# Designing a minibinder for nucleoside diphosphate kinase regulator

The target is nucleoside diphosphate kinase regulator, from Betaproteobacteria.

Target sequence: MRSDYIIMGDADFIRLMALNPEPQLRAELEGAVVMATSAVPAGVVTLNSRVRYIDDATGVSREIVIVYPTEADAAAGKVSVLAPVGSALIGLSVGEQIDWTFPDGRRIRLRVEDVLTDA

Starting binder sequence: SKHGVPLLRESLIRLVKEVLEELANKEQSKAQIKEQIDIVEVIRDFVKGKDKDLERISNEIYDLLKKAYDNGEPLDIKRLKKLLKEAEGL

Predicted starting complex, target first:
């Protein structure tokens, strides 16, 4: 379960809107609480965040870095914000979870376990 | 819908300066120019009718980017540096 909205820094909001995201992510962005980047609380998933999350169906914990699409690198654990997992997690806070539906109808439920802010 | 998500003017100024610094100081592929056009279009939407200085600067950036993108011409670095100086004065 999560808040009715995601949290996002203003620079990231502009950059993500400029990517012309698919409808599900666009809807999340259009409902976002947008604030100055410096005001974004620790524990919010942002671009370039290292995120540990749990897939509720399997209990498996994974760690990725959510990045701008051109920086994606599966071998380095860098997942595009436009990929389903990246889109589902962006803007969530630690402890929040979300149901995300893939184009093929498959659904996943992810929970943010930790956000590691290295920058 | 795009309801009025408020953005601070100082955040928009910072973003405009970052775009200008990137364009003036680094080589850009055609794909990178397209990405910057898309970013500037969103900025223009936020400032249109609301901030005359940012509107003018973002329109000029857009025109320079479109000219380079559509015609394959080099970016006008001298003009970009002038716009950066103007943005720094905001």
């Amino acid at each position: 379960m999560r808040s009715d909205y995601i949290i996002m820094g203003d620079a990231d909001f502009i950059r993500l809107m400029a990517l012309n995201p698919e409808p599900q992510l666009r809807a999340e962005l259009e409902g976002a609480v947008v604030m100055a980047t410096s005001a974004v609380p620790a524990g919010v998933v942002t671009l370039n965040s290292r995120v540990r999350y749990i897939d509720d169906a399997t209990g498996v914990s994974r760690e990725i870095v959510i990045v701008y699409p051109t920086e994606a690198d599966a071998a380095a654990g860098k997942v595009s914000v436009l990929a389903p997992v990246g889109s589902a997690l962006i803007g969530l806070s630690v402890g929040e979870q979300i149901d995300w539906t893939f184009p093929d109808g498959r659904r996943i439920r992810l929970r943010v376990e930790d956000v590691l802010t290295d920058a | 819908s795009k309801h009025g998500v408020p953005l601070l003017r100082e955040s928009l100024i910072r973003l405009v300066k970052e775009v200008l610094e990137e364009l003036a100081n680094k080589e850009q592929s055609k794909a990178q120019i397209k990405e910057q056009i898309d970013i500037v279009e969103v900025i223009r939407d936020f400032v249109k009718g609301k901030d005359k200085d940012l509107e003018r600067i973002s329109n000029e950036i857009y025109d320079l980017l479109k000219k380079a993108y559509d015609n394959g011409e080099p970016l006008d670095i001298k003009r970009l540096k002038k716009l950066l100086k103007e943005a720094e004065g905001l």

All structures and binding effects here are computed predictions, and experiments might show something different.

## The binder's helices and opening loop

What happens when the binder takes three swaps at once: valine 5 to isoleucine in its opening loop, arginine 14 to histidine in helix 1, and aspartate 38 to tryptophan in helix 2? The result is a far poorer predicted binder. Originally, Val5 rests against target Val34, Arg14 forms a salt bridge with target Asp10, and Asp38 meets target Ala18. The variant cannot be placed reliably. Losing the charge pair is a plausible cause, though any of the swaps could contribute.

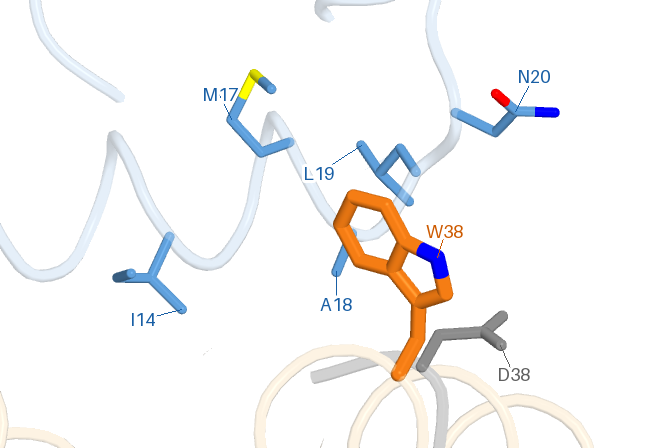
Aspartate 38 to tryptophan, overlaid on the earlier pose near target Met17, Ala18 and Asn20, with the old side chain gray, the new one orange and target residues blue. In every panel, a dashed line is a polar contact in that particular model; the text follows the consensus of the predictions, so the two can differ.

Does leucine 15 to valine, alone in helix 1, make a difference? It is predicted to impair binding severely. Leu15 lies against target Ile14, and with valine no dependable arrangement emerges. In this setting, the shorter side chain may supply too little hydrophobic contact.

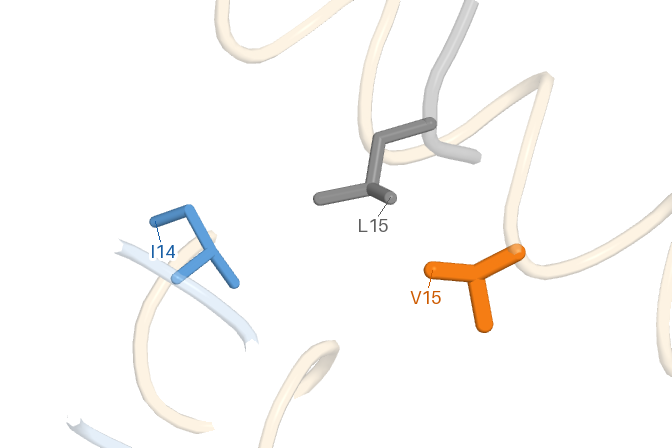
Leucine 15 to valine, overlaid on the earlier pose beside target Ile14.

How does the binder fare with lysine 2 to tyrosine in the loop, arginine 14 to tyrosine in helix 1, and isoleucine 39 to phenylalanine in helix 2? It is a poorer predicted binder, so the start remains the working design. Before the swaps, Lys2 grazes target Glu30, Arg14 pairs with target Asp10, and Ile39 touches target Ala18. The new placement is uncertain. Tyrosine cannot replace arginine's positive charge, but this trial does not isolate that effect.

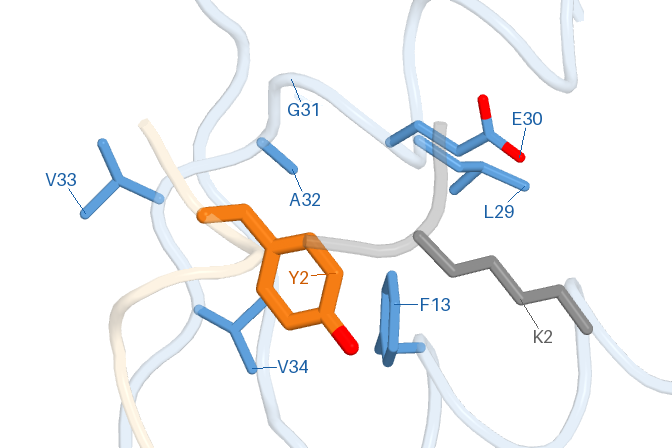
Lysine 2 to tyrosine, overlaid on the earlier pose near target Phe13, Glu30 and Val34.

What about histidine 3 to tyrosine and leucine 8 to proline in the loop, together with leucine 15 to valine? This combination is predicted to improve binding and becomes the working design. His3 had no lasting partner, whereas Tyr3 lies against target Met17. Pro8 gives up leucine's faint touch on target Ala36, and Val15 meets target Ala11 as well as Ile14. Elsewhere, binder Val5, Leu7 and Ile43 gain target Glu30, Phe13 and Ile14, respectively, while binder Asp38 and Ile39 ease off target Ala18 and binder Phe46 leaves target Ile14. Since Val15 alone was harmful, the loop swaps apparently change what suits that position.

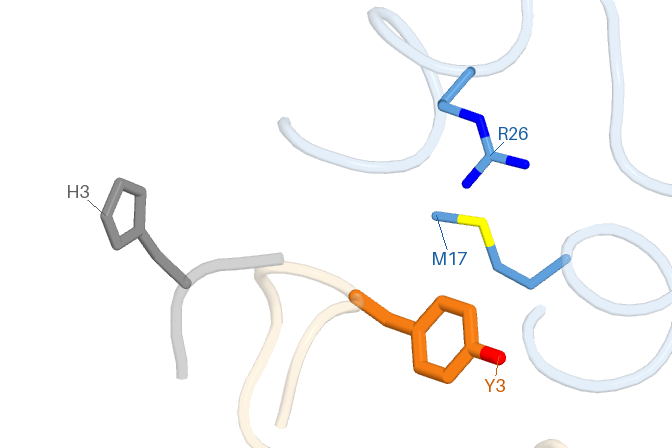
Histidine 3 to tyrosine near target Met17 and Arg26, with the old binder overlaid on the new pose.

## Around target Ile14 and Ala18

What does valine 15 to tyrosine do in helix 1? It makes a much poorer predicted binder. Tyr15 keeps valine's contacts with target Ala11 and Ile14 and reaches target Arg15, while binder Ile43 loses target Ile14. The rigid ring may be too bulky here, despite its longer reach.

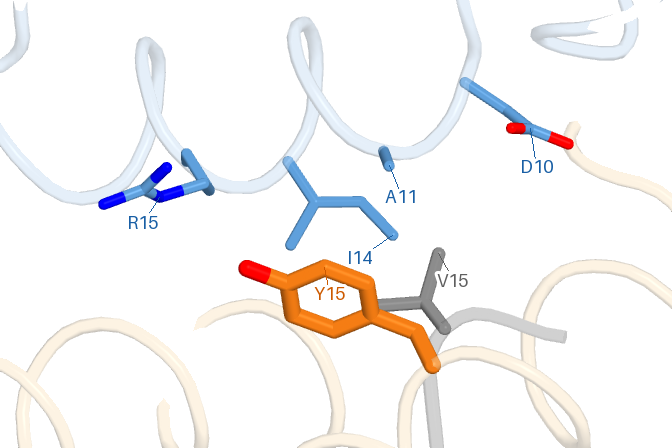
Valine 15 to tyrosine among target Asp10, Ala11, Ile14 and Arg15.

What if arginine 14 to tryptophan in helix 1 accompanies aspartate 38 to leucine and isoleucine 43 to tryptophan in helix 2? These swaps are predicted to impair binding greatly. In the working design, Arg14 engages target Asp10 and Ala36, Asp38 skims target Ala18, and Ile43 meets target Ile14. The variant has no trustworthy placement, so lost charge and crowding by large rings are only possible explanations.

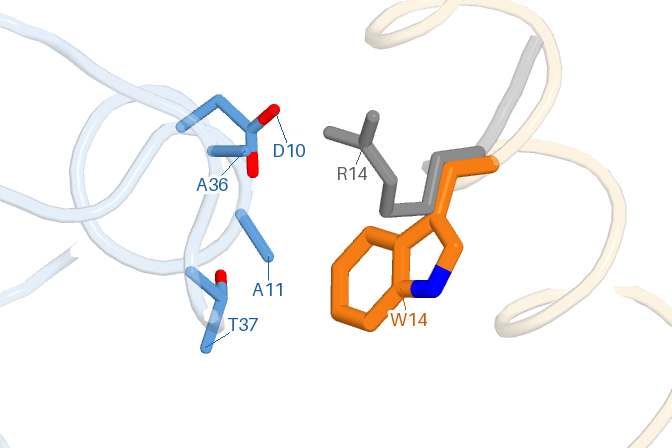
Arginine 14 to tryptophan near target Asp10, Ala11, Ala36 and Thr37.

Does isoleucine 39 to leucine matter, when it only moves a side-chain branch in helix 2? Yes, the variant is a poorer predicted binder. Ile39 leans on target Arg15, and leucine keeps that contact while adding target Ile14. The contacts alone do not explain the decline.

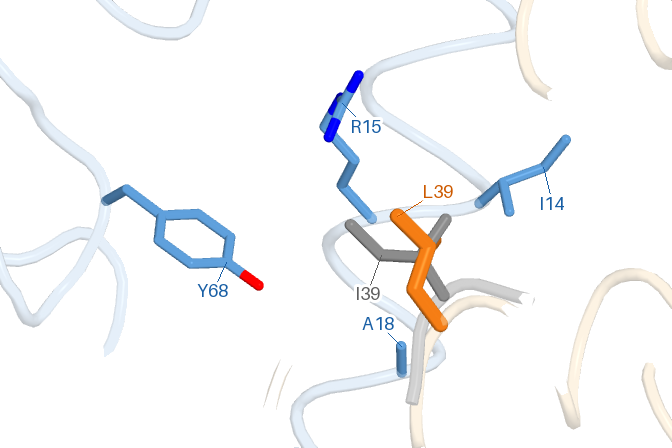
Isoleucine 39 to leucine near target Ile14, Arg15, Ala18 and Tyr68.

One turn along helix 2, what comes of valine 42 to methionine? This swap is predicted to impair binding. Met42 adds target Met17 to valine's partners, Ile14 and Ala18, and the binder shifts. Its Glu22 gains a salt bridge with target Arg15, and its Gln32 and Glu35 make new contacts with target Thr70, but its Val5 loses target Glu30. Compact valine may allow a better overall seating.

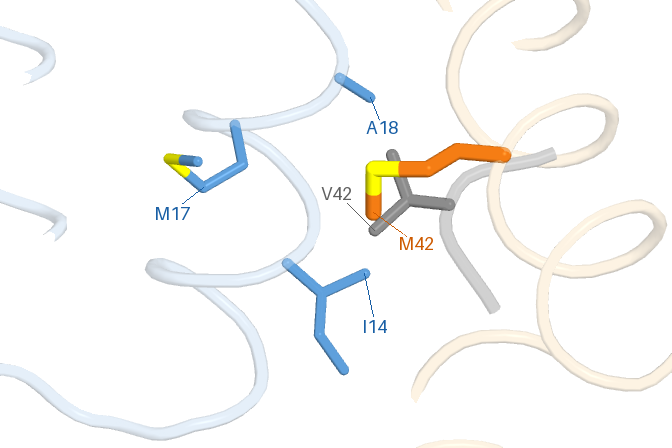
Valine 42 to methionine beside target Ile14, Met17 and Ala18.

## The edges near target Glu30 and Thr70

Back in the loop, how does tyrosine 3 to phenylalanine fare? Removing the hydroxyl gives a poorer predicted binder. Where Tyr3 rests on target Met17, Phe3 only brushes target Glu30, and binder Val5 loses its packing against target Phe13 and Glu30. The hydroxyl may help orient the loop, although no hydrogen bond to the target is seen for it.

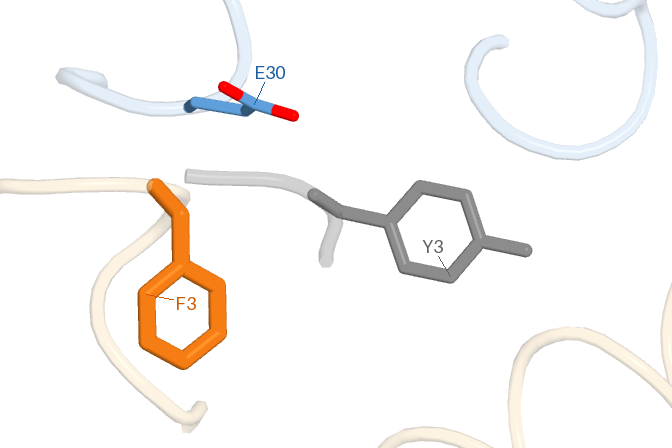
Tyrosine 3 to phenylalanine near target Glu30, with the old binder overlaid on the new pose.

What follows from glutamate 35 to aspartate in helix 2? The variant is a far better predicted binder and becomes the working design. Like glutamate, Asp35 sits against target Tyr68 and hydrogen bonds to target Thr70, though it no longer packs against that threonine. Binder Tyr3 gains target Phe13, and binder Ile39 regains target Ala18. With the same charge on a shorter side chain, aspartate may let the binder settle more snugly.

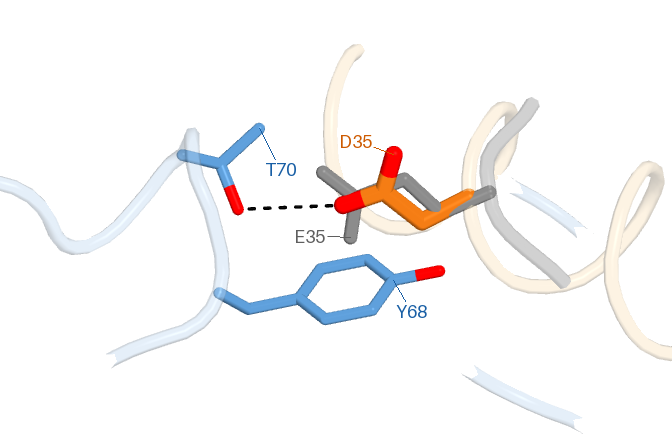
Glutamate 35 to aspartate beside target Tyr68 and Thr70.

## Around target Asp10

What does helix 1 make of arginine 14 to isoleucine on its own? The swap is predicted to impair binding sharply. Arg14 bridges to target Asp10 and touches target Ala36, whereas isoleucine holds no steady contact. Binder Tyr3, Leu7 and Ile43 also lose target Phe13, Val34 and Ile14, respectively. This isolated swap suggests that the long, positive side chain anchors more than its own neighborhood.

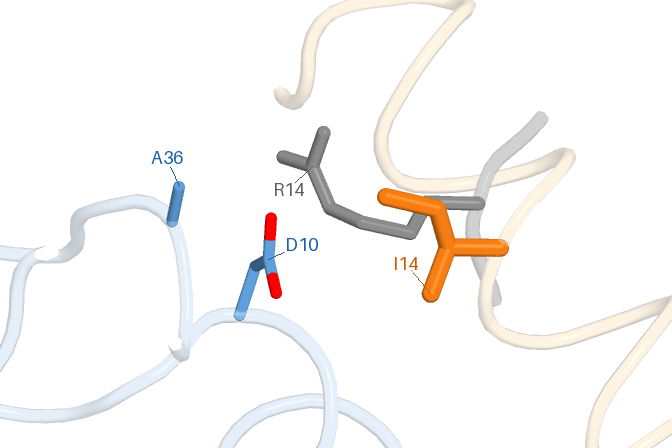
Arginine 14 to isoleucine near target Asp10 and Ala36.

And if arginine 14 to methionine comes with leucine 7 to proline in the loop and alanine 31 to isoleucine in helix 2? A far poorer predicted binder results, with no reliable fit to inspect. Leu7 had covered target Phe13, Ile14 and Val34, while Ala31 scarcely reached target Thr70. Methionine cannot form a salt bridge with target Asp10, and proline restricts the backbone, but their effects cannot be separated.

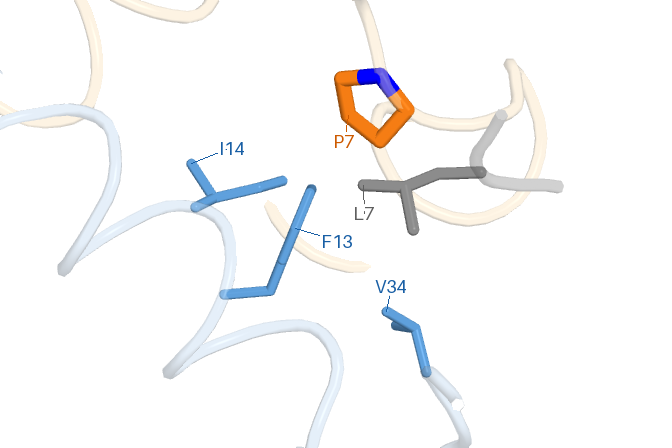
Leucine 7 to proline near target Phe13, Ile14 and Val34.

Where does glycine 4 to lysine in the loop lead, alongside leucine 12 to methionine and valine 15 to isoleucine in helix 1? Predicted binding is about the same, and the working design stays. Position 4 still grazes target Glu30, Met12 loses a marginal touch on target Ile14, and Ile15 adds target Asp10 to Ala11 and Ile14. Binder Tyr3 and Leu7 both lose target Phe13, and Leu7 also leaves target Val34, so gains and losses may cancel.

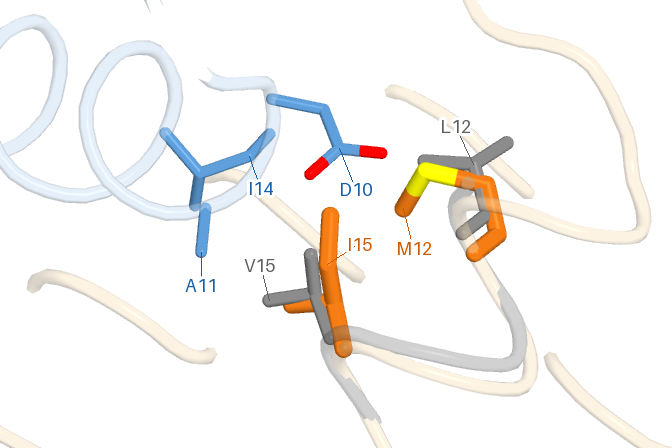
Valine 15 to isoleucine and leucine 12 to methionine near target Asp10, Ala11 and Ile14.

## The rim and beyond

What is the effect of valine 16 to threonine in helix 1, glutamine 28 to phenylalanine in the following loop, and phenylalanine 46 to tyrosine in helix 2? Together they are predicted to improve binding, and all enter the working design. Positions 16 and 28 have no stable target contact before or after, and either ring at 46 only skims target Phe13. Binder Val15 gains target Asp10, but the contacts offer little explanation and single out no swap.

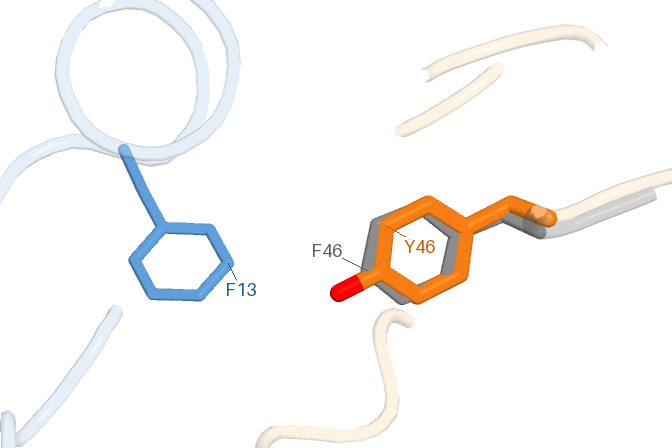
Phenylalanine 46 to tyrosine beside target Phe13.

Do lysine 50 to glutamate in a loop, glutamate 60 to aspartate in helix 3, and leucine 80 to phenylalanine in helix 4 change anything? They leave predicted binding essentially unchanged and are not kept. That fits their location, since none of these binder positions steadily engages the target with either side chain.

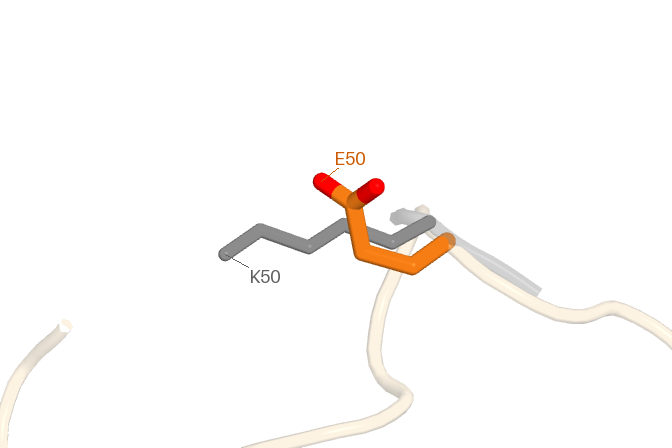
Lysine 50 to glutamate, with no target residue close enough to be drawn.

## Along the target helix from Asp10 to Met17

How does valine 15 to methionine play out in helix 1? Predicted binding stays about level, so valine remains. Met15 keeps target Ala11 and Ile14 and trades target Asp10 for Arg15, while binder Tyr3 loses target Phe13 and binder Ile43 loses target Ile14. Tyrosine had the same partners here and fared far worse, which suggests that a flexible chain is easier to accommodate than a ring.

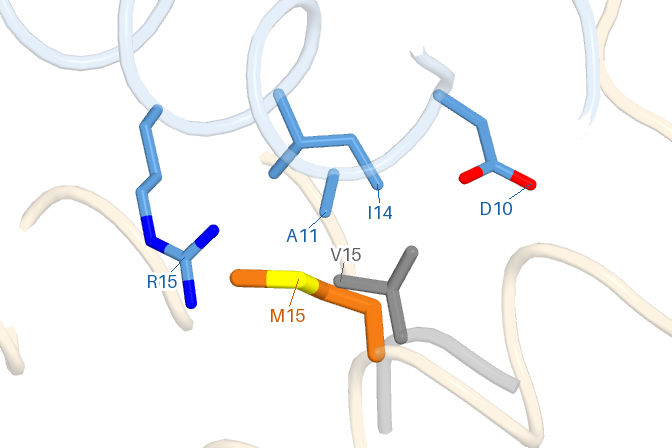
Valine 15 to methionine among target Asp10, Ala11, Ile14 and Arg15.

What happens with leucine 7 to tyrosine in the loop, valine 15 to isoleucine in helix 1, and isoleucine 43 to methionine in helix 2? This trial yields a poorer predicted binder. Tyr7 keeps target Ile14 but leaves target Val34 for Asp10, hydrogen bonding to its backbone. Positions 15 and 43 keep their partners, and binder Tyr46 gains target Ile14. However, binder Tyr3, Val5 and Ser11 lose packing against target Phe13, Glu30 and Asp10, respectively. The new hydrogen bond may not repay that disturbance.

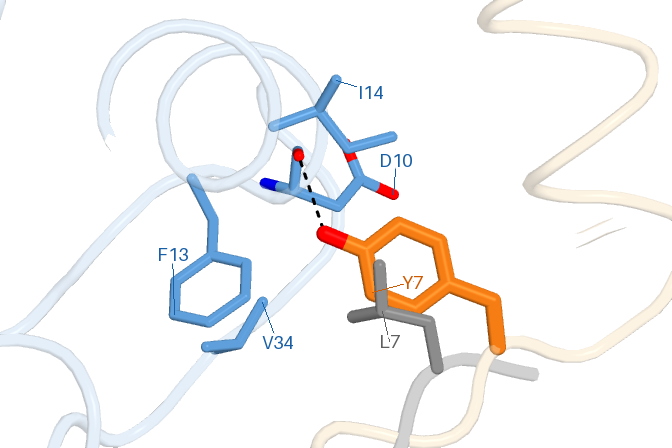
Leucine 7 to tyrosine near target Asp10, Phe13, Ile14 and Val34.

What of tyrosine 3 to histidine in the loop, glutamate 22 to glutamine in helix 1, and tyrosine 46 to phenylalanine in helix 2? The set is predicted to impair binding. His3 keeps target Met17 but loses Phe13, and neutral Gln22 gives up the salt bridge with target Arg15. Binder Phe46 settles against target Phe13 and binder Val42 gains target Met17, while binder Val5 loses target Val34. Both the missing charge and reduced loop packing could contribute.

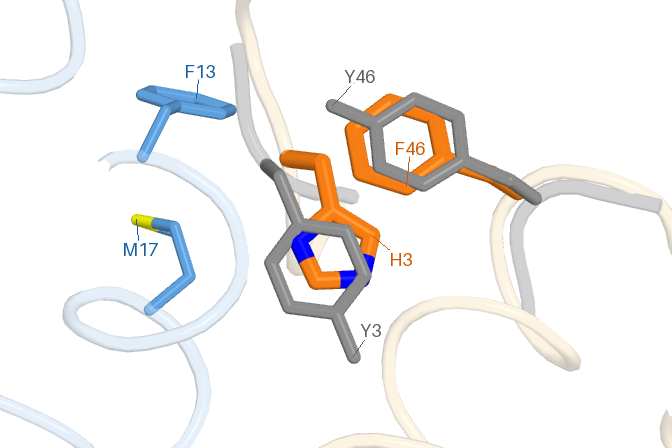
Tyrosine 3 to histidine and tyrosine 46 to phenylalanine near target Phe13 and Met17.

## The whole interface

The best design of the series is a far better predicted binder than the start, and its interface is modelled with confidence. It differs from the start by carrying Tyr3, Pro8, Val15, Thr16, Phe28, Asp35 and Tyr46.

Final binder sequence: SKYGVPLPRESLIRVTKEVLEELANKEFSKAQIKDQIDIVEVIRDYVKGKDKDLERISNEIYDLLKKAYDNGEPLDIKRLKKLLKEAEGL

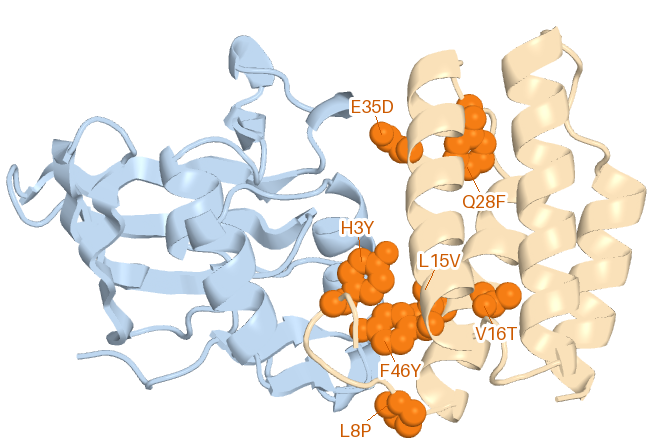
The final complex, with the target pale blue, the binder pale orange and side chains that differ from the start as orange spheres.

The predictions favor modestly sized aliphatic side chains against the target helix bearing Ala11, Ile14 and Ala18, supplied by binder Val15, Ile39, Val42 and Ile43. Shape matters, since leucine at 39 and methionine at 42 each impair predicted binding. Position 15 depends on context: valine is favored only in designs that also carry Tyr3 and Pro8, where methionine is tolerated and tyrosine is strongly disfavored.

In the binder's loop, they favor tyrosine at 3 against target Phe13 and Met17, with hydrophobic Val5 and Leu7 covering target Val34. Around this packing, they favor matched polar partners: binder Arg14 and Ser11 for target Asp10, binder Glu18 and Glu22 for target Arg15, and the binder's short Asp35 for target Tyr68 and Thr70.

Above all, the predictions argue against replacing binder Arg14, placing a bulky ring at binder position 15, or assuming that a side chain fits better simply because it touches more of the target.